Researcher: The target is a DUF306 domain-containing protein from Flavobacteriales.

Target sequence: MQKIRLTLVLMIGFFMNSCQTAAPVTDFSKIKQILETNKWVLQDNTGNVKGLDQQDVVLNFRYEDGLTVNGFAGCNSYQGKATLNSTTIRFSEIGSTKVYCPQMNQEKAYLDMLREVNRYEINGKNLSLFKDNLVLIRFKAL

Starting minibinder: PPPEFDEEGESIEDKIETILDKLMFMLSNLENDIRNEGMTAEEVRRQLEQIVRMFREMLRRIEEEQ

In silico complex, binder last:
């Protein structure tokens, strides 16, 4: 009873303590799934960034004949295209509706920063978008 | 008379306010990293220098568009 139970615990602990060697960071299927299955809410140091009528600023990814994006930028809905590699992301063809609202400068800042992004990191529910080594904008998965 | 919007698209004040909002996003990110990741003074200084460089470039682009 005593030695068999101890052996089982040690074998289970040994397998659980077999450290995950670092998984390949280039698994696009997993990265694409994480991006697509989450609604990404823009963050600042106070929490969720809000646009008109206290609506969250959001980024959504869709795979439809390539990677596309859409969301709410604060005053307007927007859409665009994205190019994704193992470590890089670039946004292009960003267009939006043309409603003016009090958050329009924040919206322009957000969309302009999206256009500057060239790199990404995903850590759990956090998506960080960079220009080189500078974080420009961050999102949390809803 | 009020500023003309026909060919310019945005007033200079709007462009500057947009740049300030971009700066606030970048500074907000840095504040969170200082609080949550324990950055060294050297790392903080490097990040601030990058933010200042981006800010200067954004201002330079406004001057070229005028």
């Amino acid at each position: 009873m005593q030695k068999i139970r101890l052996t089982l615990v040690l074998m289970i602990g040994f397998f659980m303590n077999s450290c995950q060697t670092a998984a390949p960071v280039t698994d696009f299927s997993k990265i694409k799934q994480i991006l697509e299955t989450n609604k990404w809410v823009l963050q600042d140091n106070t929490g969720n960034v809000k646009g008109l009528d206290q609506q969250d600023v959001v980024l959504n990814f869709r795979y439809e004949d390539g990677l596309t994006v859409n969301g709410f930028a604060g005053c307007n809905s927007y859409q665009g295209k994205a190019t994704l590699n193992s470590t890089t992301i670039r946004f292009s063809e960003i267009g939006s509706t043309k409603v003016y609202c009090p958050q329009m400068n924040q919206e322009k800042a957000y969309l302009d920063m999206l256009r500057e992004v060239n790199r990404y990191e995903i850590n759990g529910k956090n998506l960080s978008l960079f220009k080189d080594n500078l974080v420009l904008i961050r999102f949390k998965a809803l | 008379p009020p500023p003309e919007f026909d060919e310019e698209g945005e007033s200079i004040e709007d462009k500057i306010e947009t740049i300030l909002d971009k700066l606030m996003f970048m500074l907000s990110n840095l504040e969170n990293d200082i609080r949550n990741e324990g950055m060294t003074a050297e790392e903080v200084r490097r990040q601030l220098e990058q933010i200042v460089r981006m800010f200067r470039e954004m201002l330079r682009r406004i001057e070229e568009e005028q």

Modeller: However plausible they seem, the structures and binding effects here are all computed, not measured.

Researcher: Should K22M+F25H be considered a gain-of-binding variant?

Modeller: No, predicted binding is about neutral. In the binder's first helix, M22 still lies against target A109, D112 and M113, but cannot form the lysine's salt bridge to D112. H25 keeps target M113 and gives up the phenylalanine's contacts with L42, Q106 and A109, instead meeting D44 and hydrogen-bonding to the L136 backbone. The new polar contacts may offset the losses. The starting design remains the parent sequence.

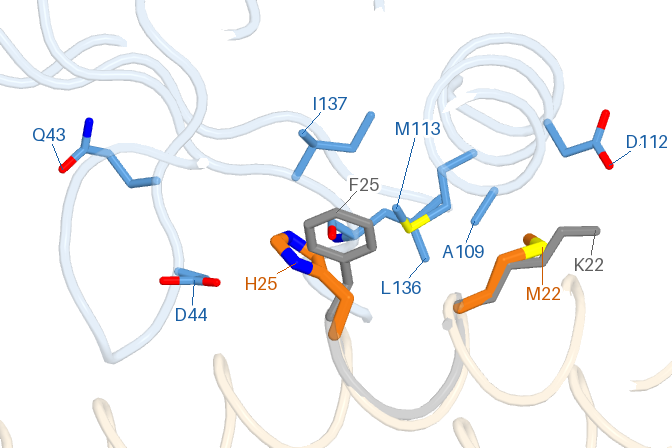
K22M+F25H near target A109, D112, M113 and L136, with old side chains gray, new ones orange and target residues blue. Here and below, any dashes link polar atoms that lie close in one sampled model; the text counts only contacts that most of the models share.

Researcher: Before I put S28D on the order sheet, tell me: does it hurt binding to the target?

Modeller: No, it's predicted to be essentially neutral. Binder S28 sits against target D44 and N45. Aspartate keeps both, adding hydrogen bonds to N45 and a salt bridge to R138. But the binder shifts, and its E10 loses a salt bridge to target K108 while its E31 and N32 pack less against N45. The gains and losses seem to cancel, so S28 stays.

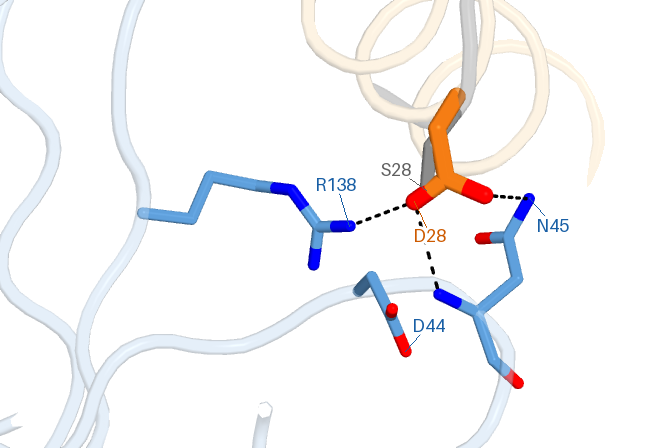
S28D with target D44, N45 and R138.

Researcher: Is binding lost with E10D+Q50E?

Modeller: No, it's largely preserved in the prediction. Binder E10, in the loop before the first helix, makes a salt bridge with target K108, which the shorter aspartate hardly reaches. In the second helix, Q50 rests on target L134, whereas glutamate only grazes it. Neither original contact looks essential, but neither edit is carried forward.

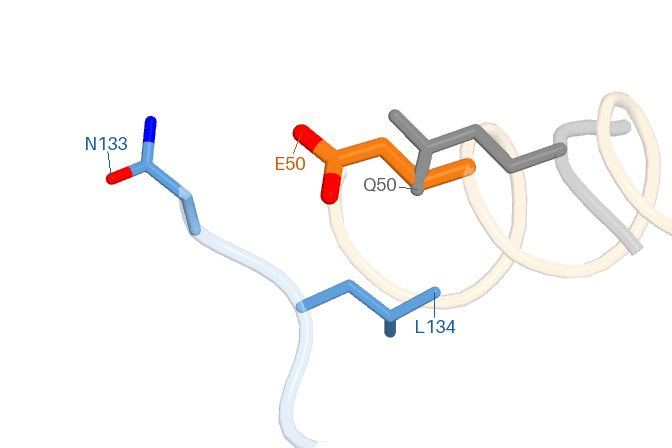
Q50E with target N133 and L134.

Researcher: Quick sanity check on Q47F: gain, loss, or wash?

Modeller: A large predicted loss. Binder Q47, in the second helix, only brushes target N133 and L134, while phenylalanine settles against L134 and V135. An aromatic ring on hydrophobic side chains would normally look attractive, so the contacts don't explain this result. We keep Q47.

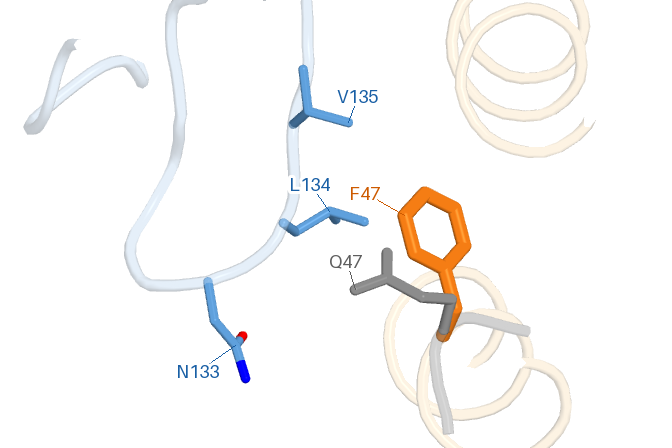
Q47F with target N133, L134 and V135.

Researcher: Does F25M+N29T leave binding unchanged?

Modeller: No, predicted binding falls sharply. Binder M25 keeps target A109 and M113 and adds Y110, but loses L42 and Q106. Binder N29 hydrogen-bonds to the backbone of target V135 and L136, on a strand; threonine lies against V135 and R138 without those bonds. The binder also shifts. Losing the ring, the backbone bonds or both could be responsible, and this step can't separate them. The parent sequence stands.

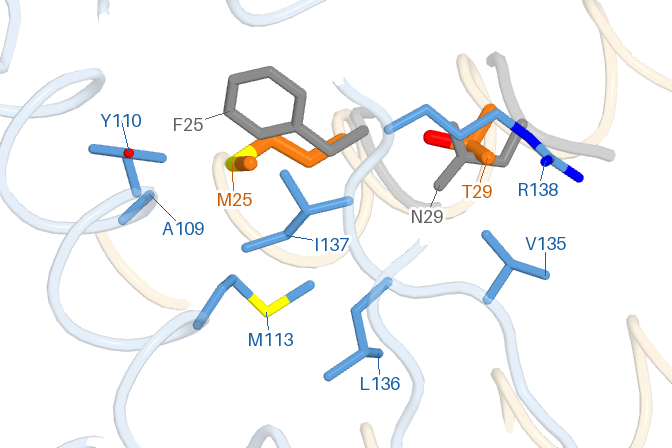
F25M+N29T with target A109, Y110, M113, V135, L136 and R138.

Researcher: Should T18S be considered a gain-of-binding variant?

Modeller: No, it's predicted to lose a great deal of binding. T18, in the binder's first helix, fits against K108 and A109 on a target helix. Serine lacks threonine's methyl group and retains only K108. I infer that this small piece of nonpolar packing against A109 matters, and T18 stays.

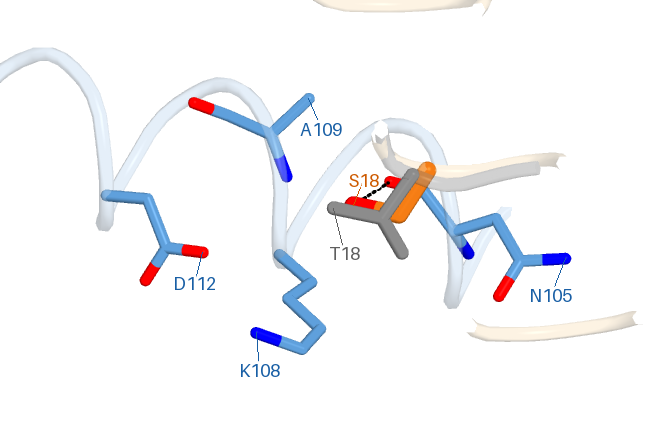
T18S with target K108 and A109.

Researcher: Before I put T18K on the order sheet, tell me: does it hurt binding?

Modeller: Yes, modelled binding suffers badly. Like serine, lysine keeps target K108 and loses A109, so extra length is no substitute for threonine's branch close to the backbone. A positive charge beside K108 may add a penalty, but the missing A109 contact is what the two edits share. This one is dropped too.

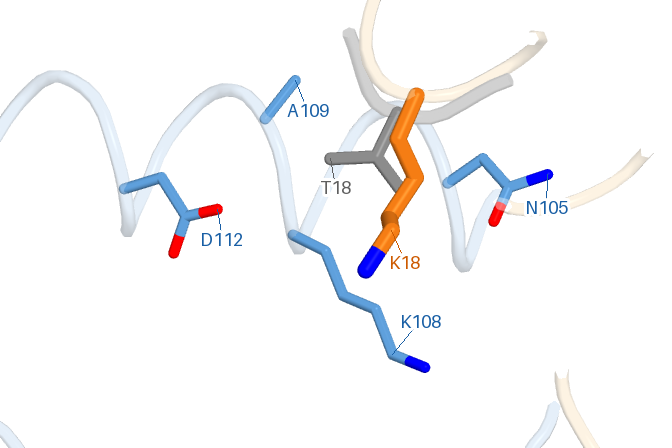
T18K with target K108 and A109.

Researcher: Is binding lost with F25Y?

Modeller: Yes, predicted binding declines steeply. Tyrosine adds only a hydroxyl, yet the ring leaves target L42, Q106 and A109 for Q43, D44, L136 and I137, keeping M113 and hydrogen-bonding to the Q43 and R138 backbones. Meanwhile binder S28 and N29 lose their backbone bonds to target N45 and V135. Accommodating the hydroxyl may cost the neighbours more than it brings. F25 remains.

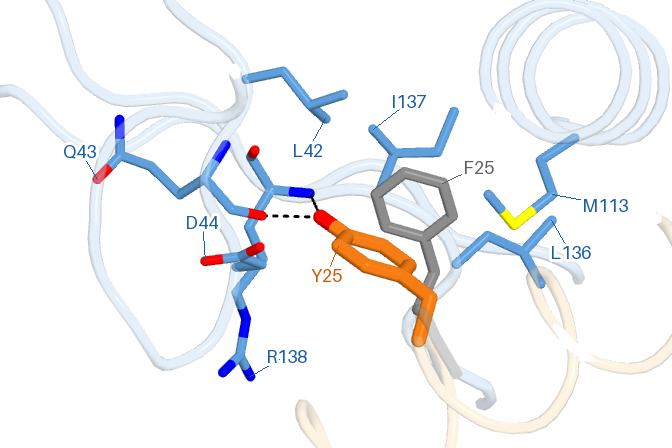
F25Y with target L42, Q43, D44, M113, L136, I137 and R138.

Researcher: Quick sanity check on K22H: gain, loss, or wash?

Modeller: Loss, and a large one in the model. Histidine still meets target A109 and M113, but loses D112 entirely, both the packing and the salt bridge. The earlier M22 lacked the bridge but still reached D112, and that variant held level, albeit alongside F25H. So reach may matter here as well as charge. We keep K22.

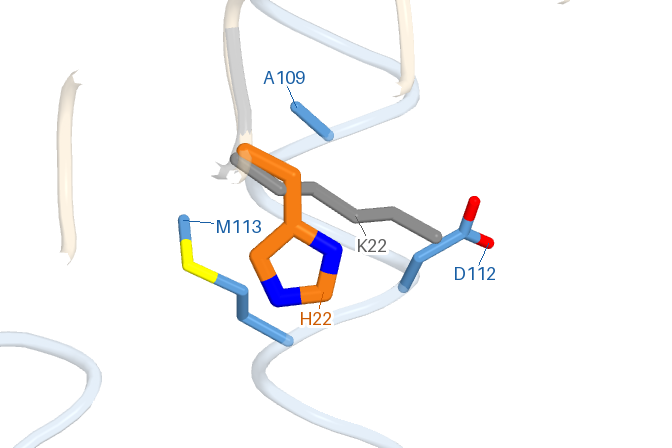
K22H with target A109, D112 and M113.

Researcher: Does N32H leave binding unchanged?

Modeller: No, predicted binding goes up. Binder N32, late in the first helix, rests against target N45. Histidine turns to target R138 instead, and binder N29 gains packing there too. A flat imidazole ring can sit well against arginine, which may explain the gain, even though binder E10 loses its salt bridge to target K108. N32H enters the parent sequence.

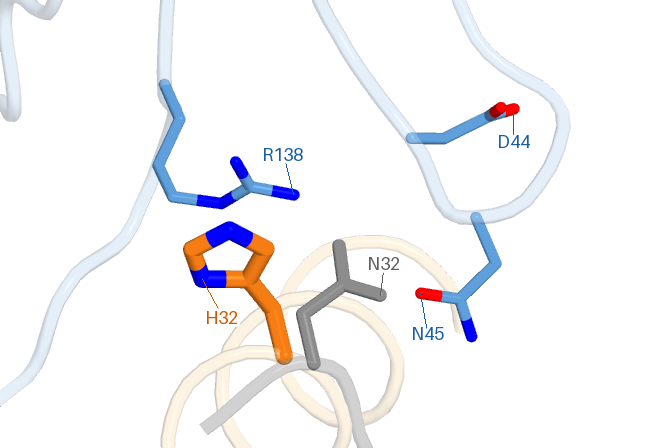
N32H with target D44, N45 and R138.

Researcher: Should D21I be considered a gain-of-binding variant?

Modeller: Yes, it's predicted to gain binding. Binder D21 touches target Q106 and hydrogen-bonds to its backbone. Isoleucine gives up that bond but spreads across N105, Q106 and A109. Binder D14 also gains a hydrogen bond to target N105, while binder F25 trades target Q106 for V49. Covering this helix with a nonpolar side chain probably costs less than stripping water from a carboxylate. The parent sequence now carries D21I+N32H.

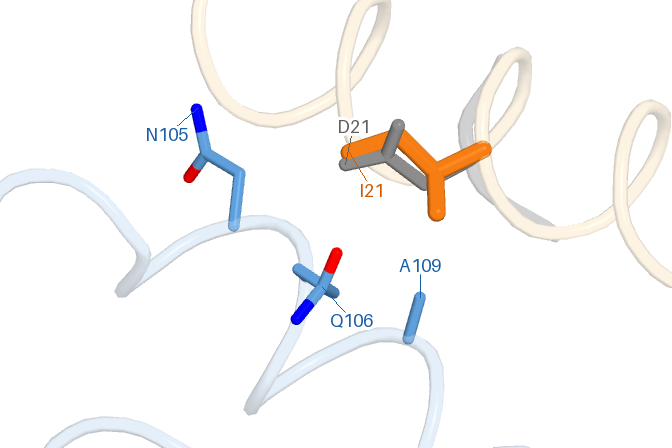
D21I with target N105, Q106 and A109.

Researcher: Before I put N29V+E31D on the order sheet, tell me: does it hurt binding?

Modeller: No, it's computed to be about neutral. Binder V29 forfeits hydrogen bonds to target V135, L136 and R138, but nestles against V135, I137 and R138. The shorter D31 loses glutamate's hydrogen bond to target N45. Binder H32 leaves target R138, while binder F25 exchanges target V49 for A109, Y110 and I137. Nonpolar packing may be compensating, which suggests N29's bonds are not indispensable. Neither edit is kept.

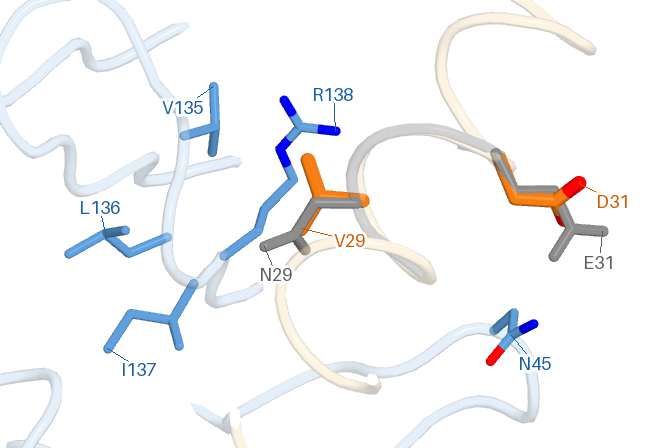
N29V+E31D with target N45, V135, L136, I137 and R138.

Researcher: Is binding lost with K22L+R61K?

Modeller: Yes, predicted binding drops heavily. Binder L22 keeps target A109 and M113 but loses D112, just as histidine did, and binder D14 loses packing against target N105. At position 61, in the binder's second helix, neither arginine nor lysine holds a steady target contact here. That makes K22L the likelier cause, though this step doesn't isolate it. The parent sequence is unchanged.

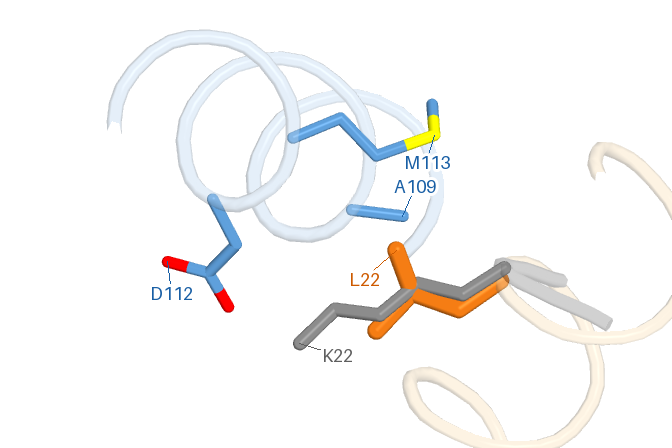
K22L with target A109, D112 and M113.

Researcher: Quick sanity check on F25W+Q50M: gain, loss, or wash?

Modeller: A predicted gain. In the parent sequence, F25 contacts target L42, V49 and M113. Tryptophan keeps L42 and swaps the others for Q106, A109 and Y110, spanning strand and helix with its larger ring. Binder M50 lies firmly against target N133 and L134, which glutamine only skimmed. Binder M26 also picks up target M113, and binder R61 regains a salt bridge to target E116, though near the like-charged K131. Fuller nonpolar packing is a plausible reason, but neither edit can take the credit alone. Both join the parent sequence.

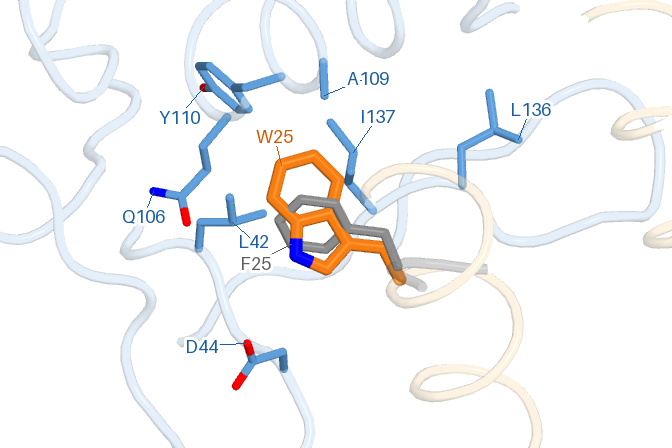
F25W with target L42, Q106, A109 and Y110.

Researcher: Does I21L leave binding unchanged?

Modeller: No, predicted binding goes down. Leucine keeps target N105 and Q106 but misses A109, as the original aspartate did. It is as large and hydrophobic as isoleucine but branches farther from the backbone, so shape seems to decide whether A109 is covered. I21 stays.

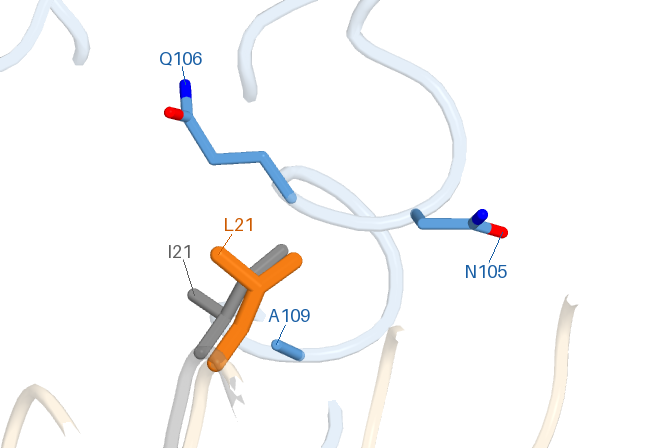
I21L with target N105, Q106 and A109.

Researcher: Should T18V be considered a gain-of-binding variant?

Modeller: No, modelled binding is roughly neutral. Valine has threonine's shape with a methyl in place of the hydroxyl. It keeps target K108 and A109 and adds N105, while binder S28 gains contact with target D44. Set beside serine and lysine, this suggests that the branch reaching A109 matters and the hydroxyl doesn't. The parent sequence retains T18.

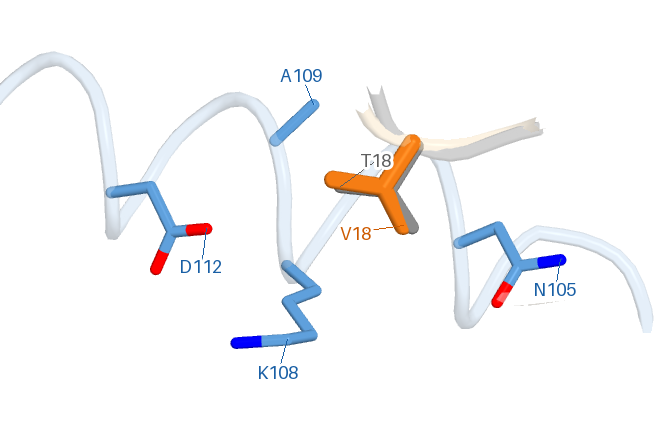
T18V with target N105, K108 and A109.

Researcher: Before I put Q47R on the order sheet, tell me: does it hurt binding?

Modeller: No, it's expected to be essentially neutral. Binder Q47 now hydrogen-bonds to the target N133 backbone. Arginine loses that bond and only grazes L134 and V135, and binder I51 slips off target L134. Those losses apparently cost little. This position tolerates a flexible polar residue where phenylalanine fared badly, though in an earlier parent sequence. Q47 stays.

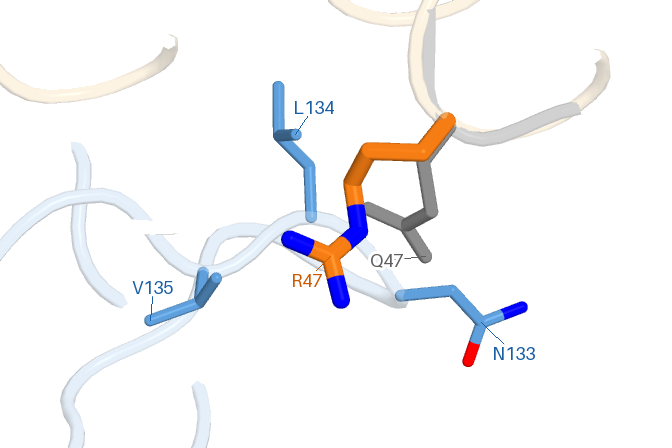
Q47R with target N133, L134 and V135.

Researcher: Which design comes out best overall?

Modeller: The one carrying D21I+F25W+N32H+Q50M. Its modelled interface is a confident one, and it is predicted to bind far better than the starting design.

Final sequence: PPPEFDEEGESIEDKIETILIKLMWMLSNLEHDIRNEGMTAEEVRRQLEMIVRMFREMLRRIEEEQ

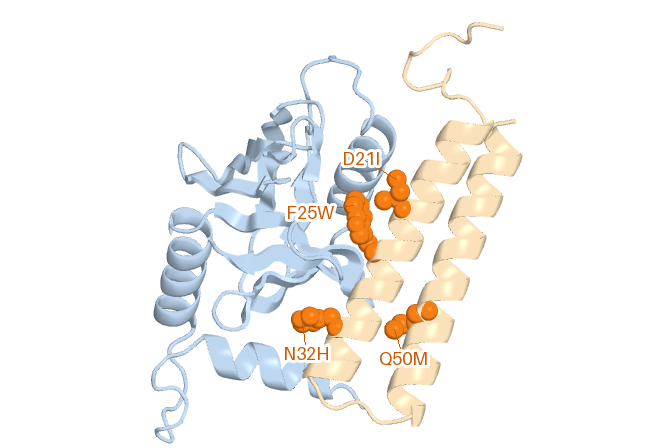
The final complex, with the target pale blue, the binder pale orange and the side chains that differ from the start as orange spheres.

Researcher: What does this target want from a binder?

Modeller: The predictions favor close packing around target A109 from the binder's first helix. That means a side chain branched near the backbone at 18, threonine or valine, and isoleucine at 21. Position 22 suits a long, flexible residue that reaches target D112, with lysine best supported. At 25 they favor a large aromatic bridging target L42 and the helix, either phenylalanine or tryptophan, the latter tried only alongside M50.

Farther along, binder N29 hydrogen-bonds to the target strand at V135 and L136, though valine is tolerated together with D31, and histidine at 32 is favored against target R138. From the second helix, binder M50, I51 and M54 supply nonpolar cover for target L134, while 47 seems best left polar.

The predictions argue against serine or lysine at 18, aspartate or leucine at 21, histidine and probably leucine at 22, tyrosine at 25, phenylalanine at 47, and the pair F25M+N29T. Extra hydrogen bonds or salt bridges bring no predicted gain in the steps where they come at the expense of neighbouring contacts.